A phenylalanine on a loop of deoxyuridine 5'-triphosphate nucleotidohydrolase, the target here, offers its aromatic ring to an 87-residue helical minibinder. Every structure and outcome below is computed rather than measured, so each verdict on binding is a prediction drawn from a modeled interface.

Target sequence: MADQDLQNLRPATQTVQKRPSTSDLQTNDAKKLKTPIDNGAVSETTVPLQIKKLVANARLPTRGSAAAAGWDLCSAEDTVIEAGQRKLVSTGLAMAIPGGCYGRVAPRSGLAVKHGINTGAGVIDADYRGEVKVVLFNFGDQKFEIKEGDRIAQLILERIYVPELQEVEVLEESVRGAGGFGSTGN

Starting binder: DEEDEALARTPEGRRQLAAVQERHLERNIRRRAERAGNRLTEAQEERLRQMGRRMPEVLAEDPGLPPEELEKFERAIRELIEEIRNQ

This is the structural model for those sequences.
Amino acid sequence: MADQDLQNLRPATQTVQKRPSTSDLQTNDAKKLKTPIDNGAVSETTVPLQIKKLVANARLPTRGSAAAAGWDLCSAEDTVIEAGQRKLVSTGLAMAIPGGCYGRVAPRSGLAVKHGINTGAGVIDADYRGEVKVVLFNFGDQKFEIKEGDRIAQLILERIYVPELQEVEVLEESVRGAGGFGSTGN
Amino acid sequence: DEEDEALARTPEGRRQLAAVQERHLERNIRRRAERAGNRLTEAQEERLRQMGRRMPEVLAEDPGLPPEELEKFERAIRELIEEIRNQ
């Protein structure tokens, strides 16, 4: 039970681009760059965050401003988190995180500061299609009431780089800052 | 507030939030002891300190703790609360 409830919250360092074709580095890079919008799978700048409401009362994520890095996630339920309690709160949403990203479920800072509410570990892998649920701890000394529609967390998409792993016996030494300090031109 | 929400988005801000939650937890436990007319025992003080030291790990997002470890942490808090109440 708990394992399945936390799949959308498992820590992960994976990419949607685990493609089996390892020879694409030379040939397909140019083609993928030419058609990122049409494909929708390659360019991180052109792929929308697709959202599906799983229940009618779910609220779409919203951003407080055009420059905000996070989207507000809203509760799809009325519930209460007692002081010292942890609870899994439904959003009623499923989503397709764009390739090359993962979704981070982060606390709302105001709830954390004022009420002691914090998310637990929350990573949404790009291939997860189940309901996004939010683990909330109440570290405060008073119960915390949640109403349907309340903003309970924020979703942040973070880009990741997942290169191929290469084991080596010896690491090549790095350049020791030779350019930055010794290159006074005058 | 947008400034408030930005705090969770940086590593420095997340460390600050962990410290905030440590303070909330400590206040919670100590207020319960006060209401019960009790002082924390030395063993209870050490458990509270251990919970505080674990807070950054508990709140970590990548990698985060597995579900059963989060449940264990919650249970430790609630057991401490019950001990204080029953003393």
């Amino acid at each position: 039970m708990a394992d399945q409830d936390l799949q959308n919250l498992r820590p992960a360092t994976q990419t949607v681009q685990k493609r089996p074709s390892t020879s694409d580095l030379q040939t397909n890079d140019a083609k993928k760059l030419k058609t990122p919008i049409d494909n929708g799978a390659v360019s991180e700048t052109t792929v929308p965050l697709q959202i599906k409401k799983l229940v009618a009362n779910a609220r779409l994520p919203t951003r407080g401003s055009a420059a905000a890095a996070g989207w507000d996630l809203c509760s799809a339920e009325d519930t209460v988190i007692e002081a010292g309690q942890r609870k899994l709160v439904s959003t009623g949403l499923a989503m397709a995180i764009p390739g090359g990203c993962y979704g981070r479920v982060a606390p709302r800072s105001g709830l954390a500061v004022k009420h002691g509410i914090n998310t637990g570990a929350g990573v949404i892998d790009a291939d997860y299609r189940g309901e996004v649920k939010v683990v909330l701890f109440n570290f405060g000394d008073q119960k915390f009431e949640i109403k349907e529609g309340d903003r309970i967390a924020q979703l942040i998409l973070e880009r990741i780089y997942v290169p191929e792993l290469q084991e080596v016996e010896v690491l090549e030494e790095s350049v020791r800052g030779a350019g930055g300090f010794g290159s006074t031109g005058n | 507030d947008e400034e408030d929400e930005a705090l969770a988005r940086t590593p420095e801000g997340r460390r600050q939030l962990a410290a905030v939650q440590e303070r909330h937890l400590e206040r919670n436990i100590r207020r319960r002891a006060e209401r019960a007319g009790n002082r924390l025992t030395e063993a209870q003080e050490e458990r509270l300190r251990q919970m505080g030291r674990r807070m950054p790990e508990v709140l970590a997002e990548d990698p985060g703790l597995p579900p059963e470890e989060l449940e264990k942490f919650e249970r430790a808090i609630r057991e401490l609360i019950e001990e204080i109440r029953n003393q």

That ring is the target's Phe139, and in the starting model the binder's second, third and fourth helices all reach it. The first helix lies along the target's Pro107, Arg108 and Ser109. Each mutant alters the binder and is compared with the working design, the best so far, which is initially the starting sequence.

Should the binder carry Q21A/E74R, its predicted affinity falls sharply. Gln21, on helix 2, hydrogen-bonds to the target's Asn118 and the backbone of Ile117, while Glu74, on helix 4, forms a salt bridge with the target's Arg86. Alanine has no polar side chain, and arginine would face a like charge. Either could explain why the mutant finds no reliable binding position.

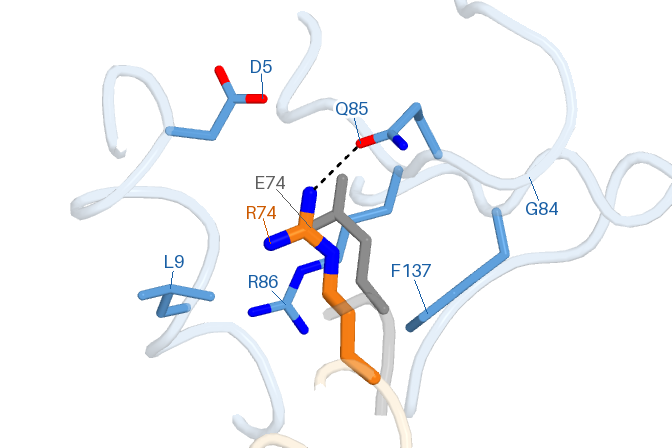
The E74R change near the target's Gln85, Arg86 and Phe137, with the old side chain gray, the new one orange and target residues blue. Only one of the repeated predictions is pictured each time, with dashes for its possible hydrogen bonds; the text goes by what most predictions agree on, which may be fewer bonds.

Checked in silico, A8E looks like a large step down. Ala8, on helix 1, rests against the target's Pro107, and its backbone hydrogen-bonds to the target's Arg104. With glutamate there, the complex cannot be modeled with confidence. Despite the arginines nearby, a longer, charged side chain probably fits poorly where the helix lies so close.

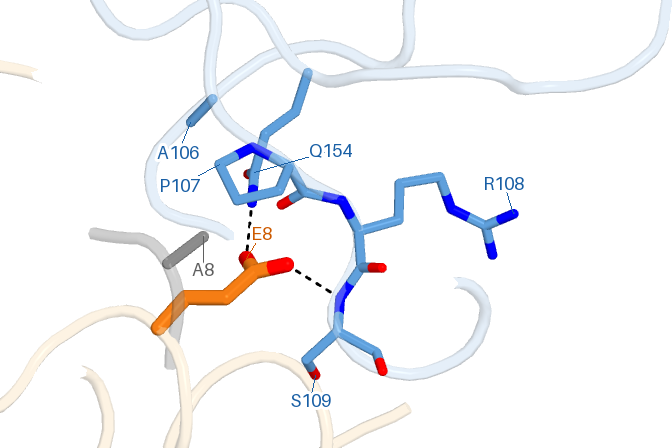
The A8E change beside the target's Pro107, Arg108 and Ser109.

The P63V mutant, set against the working design, is predicted to bind more strongly. Position 63 lies in the loop between helices 3 and 4, and neither proline nor valine makes lasting contact with the target, so the contacts leave the gain unexplained. Val63 enters the working design.

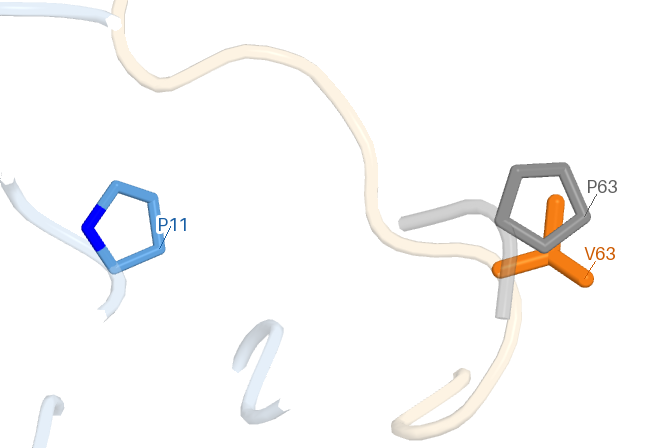
The P63V change, drawn with the target's Pro11.

For L7K/R14A, the predicted binding outlook is strongly negative. Leu7, on helix 1, only grazes the target's Ser109, and Arg14, on helix 2, sits near the like charge of the target's Arg104. Neither replacement holds a contact, and the backbone hydrogen bond from the binder's Ala8 disappears. Any relief of repulsion is apparently outweighed, although the two changes cannot be judged separately.

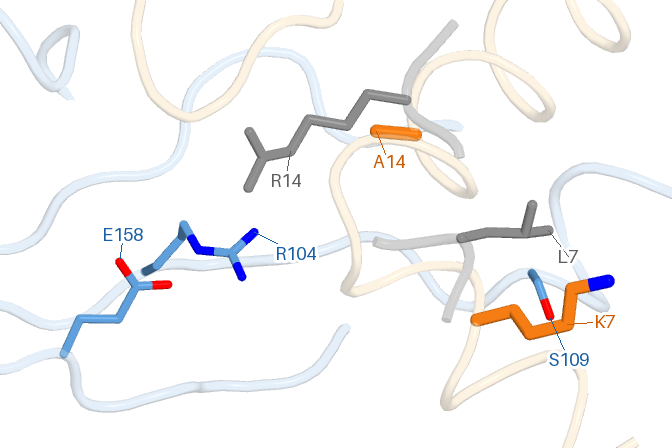
The L7K and R14A changes, with the target's Arg104, Ser109 and Glu158.

The L70R/E71A change greatly hurts modeled binding. Leu70, on helix 4, lies against the target's Phe137, whereas arginine merely brushes its Arg86 and Gly120. Alanine gives up Glu71's slight contact with that same arginine. The binder's Val58 and Phe73 also lose their hold on the target's phenylalanines, suggesting a disturbed hydrophobic cluster, though either change may contribute.

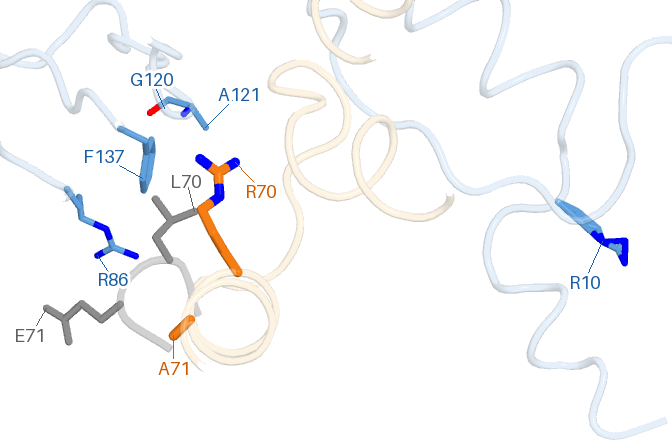
The L70R and E71A changes near the target's Arg86, Gly120 and Phe137.

With Q21M/P67T, the binder's affinity is expected to drop steeply. Methionine is roughly as long as Gln21 but lacks the amide that bonds to the target's Asn118. Threonine replaces Pro67, which touches the target's Gln7 from helix 4. No dependable complex emerges, and the missing amide is a plausible but unproven cause.

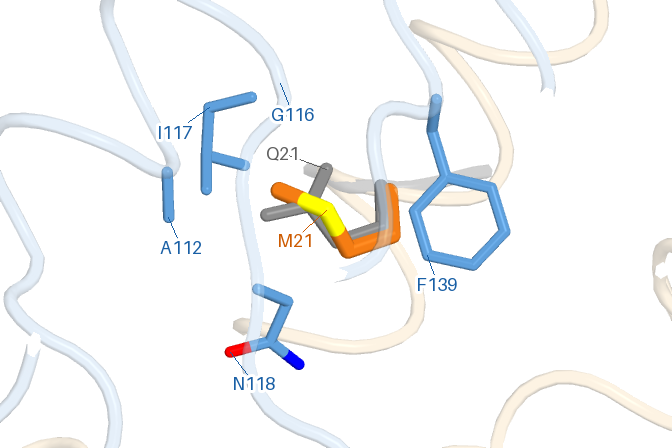
The Q21M change among the target's Gly116, Asn118 and Phe139.

In silico, Q21N/K72R looks like an upgrade in binding. Asparagine, one methylene shorter than glutamine, keeps the hydrogen bond to the target's Asn118 and adds bonds to the backbone of its Ala112 and Gly116. Position 72, on helix 4, stays off the target as either lysine or arginine. Elsewhere, the binder's Leu17 settles against the target's Ser109 and Ala112, and its Asp62 pairs with the target's Arg104. The shorter amide may let helix 2 seat more closely, though this pair does not isolate it. Both changes are carried forward.

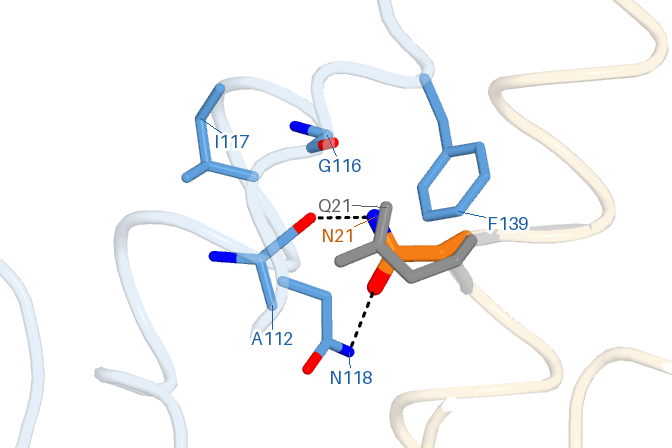
The Q21N change near the target's Ala112, Gly116 and Asn118, with the previous binder superimposed on the mutant's pose.

Relative to the working design, D4Y/V63P is a stronger binder in the model. Asp4, on helix 1, offers only a backbone hydrogen bond to the target's Ser109. Tyrosine retains it and spreads its ring over the target's Leu6, Ser109, Gly110 and Val113. The binder's Glu3 and Val20 also gain contacts with the target's Pro11 and Leu9, respectively. Restoring Pro63 removes only glancing contacts, so the added aromatic surface is the likelier source of the gain, without being tested alone. The working design adopts both changes.

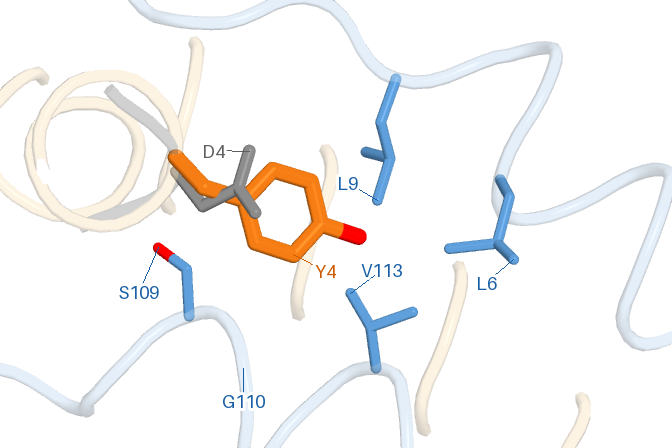
The D4Y change with the target's Leu6, Ser109, Gly110 and Val113.

The computed outlook for R23Q/R32P is very poor. Both positions are on helix 2, where Arg23 forms a salt bridge with the target's Asp5 and Arg32 just skims the target's Ala83. Glutamine removes the charge from that bridge, and proline, lacking a backbone NH, tends to break helices. Either might account for the absence of a credible docked structure.

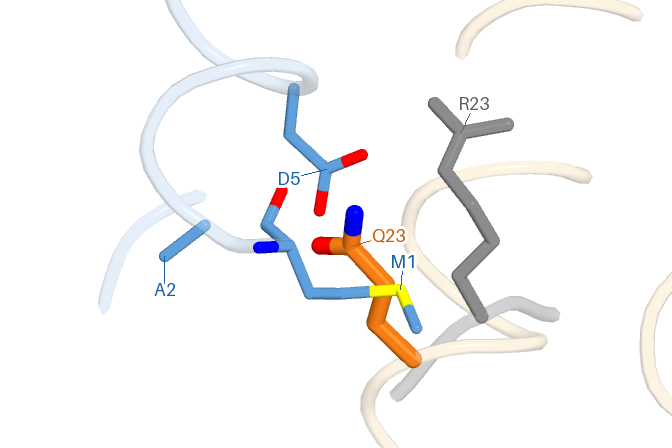
The R23Q change near the target's Asp5, with the mutant superimposed on the working design's pose.

The N28H change is predicted to hurt binding severely. Asn28, on helix 2, fits against the target's Gly140 and Asp141 and hydrogen-bonds to the glycine's backbone. Histidine can also form hydrogen bonds, yet the mutant cannot be placed confidently. Its bulkier ring presumably cannot reproduce the geometry of the small amide.

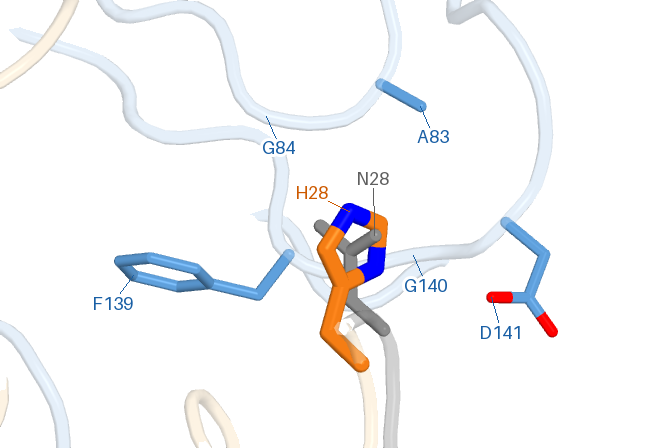
The N28H change beside the target's Phe139, Gly140 and Asp141.

Should the binder carry L17G, its modeled affinity falls a long way. Leu17, on helix 2, covers the target's Ser109 and Ala112, and with glycine there the model settles on no trustworthy arrangement. Glycine both removes the nonpolar side chain and favors helices less, so packing and helix stability may suffer together.

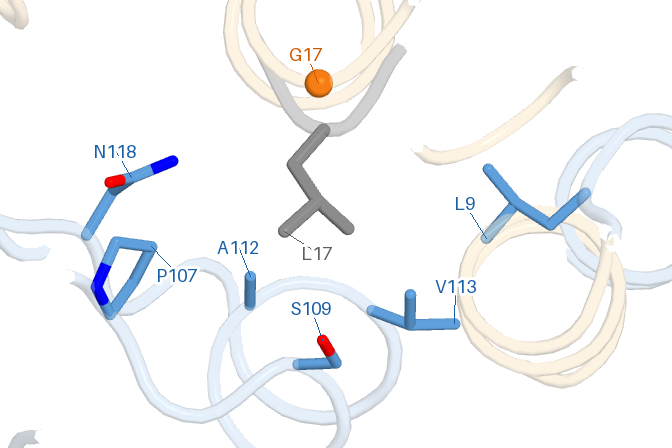
The L17G change near the target's Ser109 and Ala112, with the mutant overlaid on the working design's pose.

Tested computationally, R14L/E71Q looks like a major downgrade. Leucine trades Arg14's contact with the target's Arg104 for one with its Pro107, while glutamine weakens Glu71's contact with the target's Arg86. The binder's Asn21 also loses its hydrogen bonds to the target's Ala112 and Asn118. Once again, removing an apparent charge clash brings no net benefit, but the loss could stem from either position.

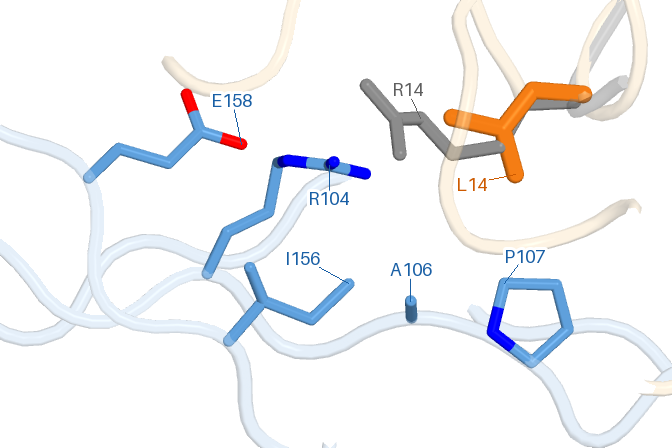
The R14L change with the target's Arg104, Pro107 and Glu158.

The V20R/F73V mutant is computed to bind far more weakly than the working design. Val20, on helix 2, meets the target's Asp5 and Leu9, and Phe73, on helix 4, spans its Phe137 and Phe139. Arginine might pair with the aspartate but brings bulk and charge beside the leucine, while valine probably cannot bridge the two rings. With no convincing complex to inspect, the blame remains shared.

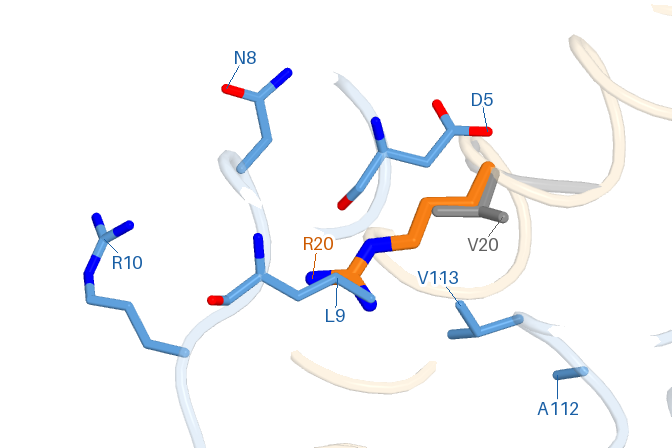
The V20R change near the target's Asp5 and Leu9, with the mutant overlaid on the working design's pose.

For N21Y/E71Q, the predicted outlook is markedly unfavorable. Tyrosine touches more of the target than Asn21 does, keeping a hydrogen bond to its Asn118 and exchanging the backbone bond to Ala112 for one to Ile117. However, the binder shifts, and helix 1 loses contacts with the target's Leu9, Pro11 and Ser109. The ring may be too large for this spot, although Gln71 again loosens the contact with the target's Arg86 and could also be responsible.

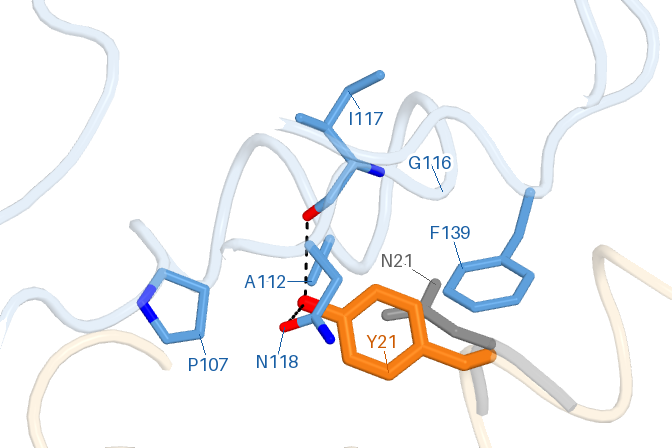
The N21Y change among the target's Ala112, Ile117, Asn118 and Phe139.

The A6I/L59I change hurts predicted binding, though less drastically. Position 6, on helix 1, has no stable target contact before or after. On helix 3, isoleucine keeps Leu59's contacts with the target's Asn118 and Phe139 and adds Thr119. The binder's Glu3 and His24 lose contact with the target's Pro11 and Val113, respectively, but nothing at the changed positions clearly explains the decline.

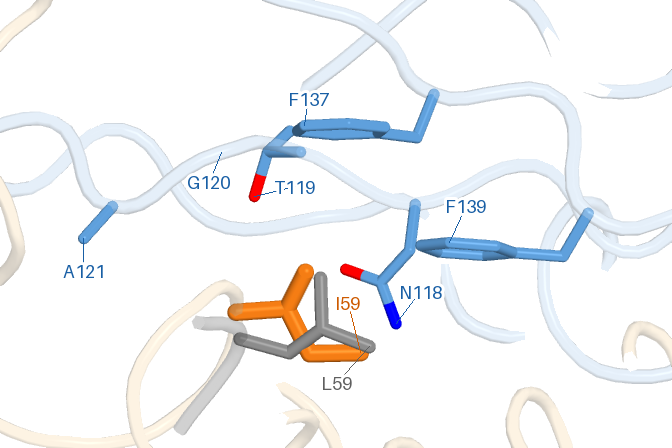
The L59I change near the target's Asn118, Thr119 and Phe139.

If the binder takes N21Q, its computed affinity declines steeply. Glutamine still touches the target's Gly116 and Phe139 and bonds to its Asn118, but the hydrogen bond to the backbone of Ala112 is gone. The binder's Glu3 and Leu7 also release the target's Pro11 and Leu9. This lone reversal isolates the value of asparagine, and suggests that a single extra methylene misplaces the amide.

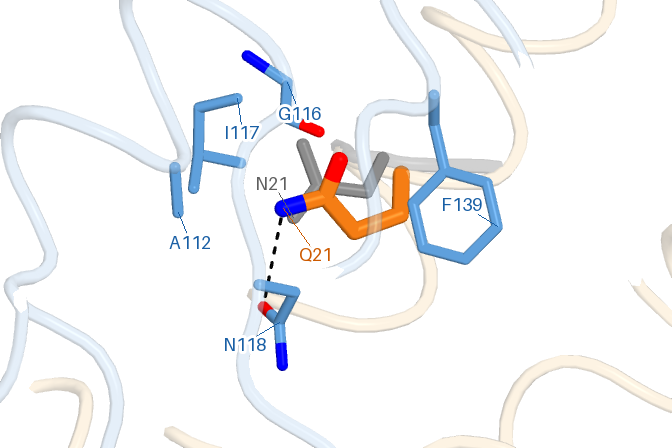
The N21Q change with the target's Ala112, Gly116 and Asn118.

On modeling, R23E/L25V looks like a substantial loss. Glutamate would turn Arg23's salt bridge with the target's Asp5 into a repulsion. Leu25, also on helix 2, lies against the target's Phe139 and shares a backbone hydrogen bond with it, and the shorter, beta-branched valine may reach the ring poorly while weakening the helix. The mutant has no well-defined placement, leaving both explanations open.

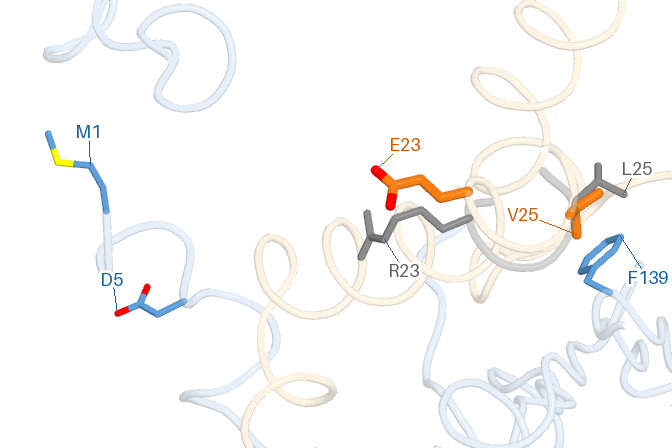
The R23E and L25V changes with the target's Asp5 and Phe139.

Beside the working design, Y4K/L17F is predicted to be a much weaker binder. Lysine gives up Tyr4's broad packing and scarcely reaches the target's Ser109. Phenylalanine keeps Leu17's partners and adds the target's Pro107 and Val113, yet helix 1 loses its contacts with the target's Leu9 and Pro11. Losing the tyrosine seems the likelier cause, though crowding at position 17 cannot be excluded.

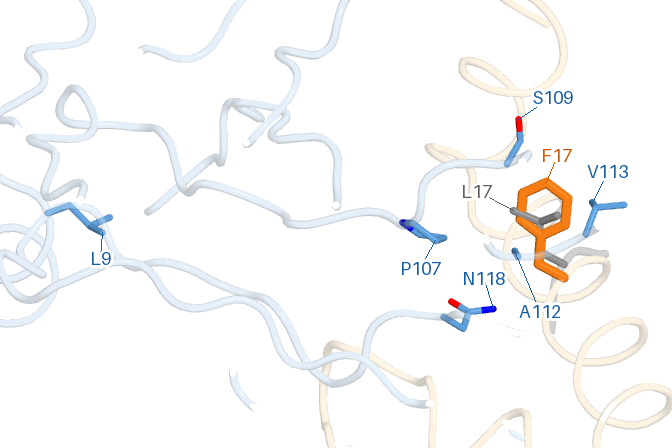
The L17F change near the target's Pro107, Ser109, Ala112 and Val113.

The best design overall carries D4Y/Q21N/K72R, with position 63 back at its original proline. Its interface is modeled with confidence, and it is predicted to bind far better than the starting binder.

Final binder: DEEYEALARTPEGRRQLAAVNERHLERNIRRRAERAGNRLTEAQEERLRQMGRRMPEVLAEDPGLPPEELERFERAIRELIEEIRNQ

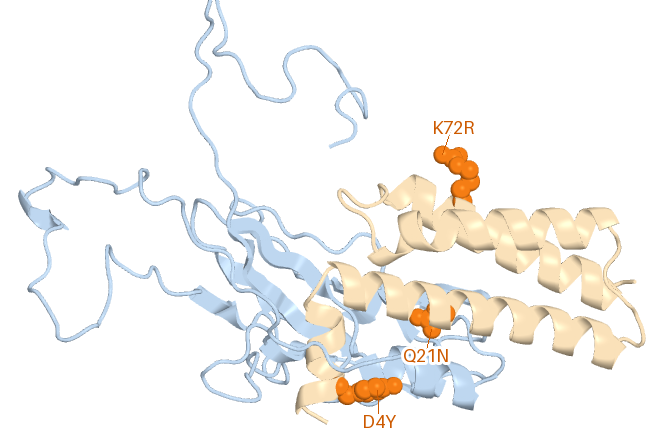
The whole final complex, with the target pale blue, the binder pale orange and side chains that differ from the start as orange spheres.

The predictions favor a binder that surrounds the target's Phe137 and Phe139 with nonpolar side chains, here Leu25, Met55, Val58, Leu59, Leu70, Phe73 and Ile77. Beside that cluster they favor short amides: the binder's Asn21 bonds to the target's Asn118 and Ala112 backbone, and its Asn28 to the target's Gly140 backbone. Around the target's Pro107 to Val113, the binder is best served by a small residue at 8, leucine at 17 and, probably, an aromatic ring at 4. These preferences are clearest at 8, 17, 21 and 28, where single changes test them.

Complementary charges complete the modeled interface, although none is tested alone. The binder's Glu5, Asp62 and Glu74 pair with the target's Arg108, Arg104 and Arg86, and its Arg23 and Arg31 with the target's Asp5 and Asp141. The predictions argue against enlarging either asparagine, placing glutamate at 8 or glycine at 17, and, more tentatively, reversing these charges or thinning the hydrophobic cluster. They also caution against judging a side chain by its own contacts, since local gains can come with losses elsewhere on the binder.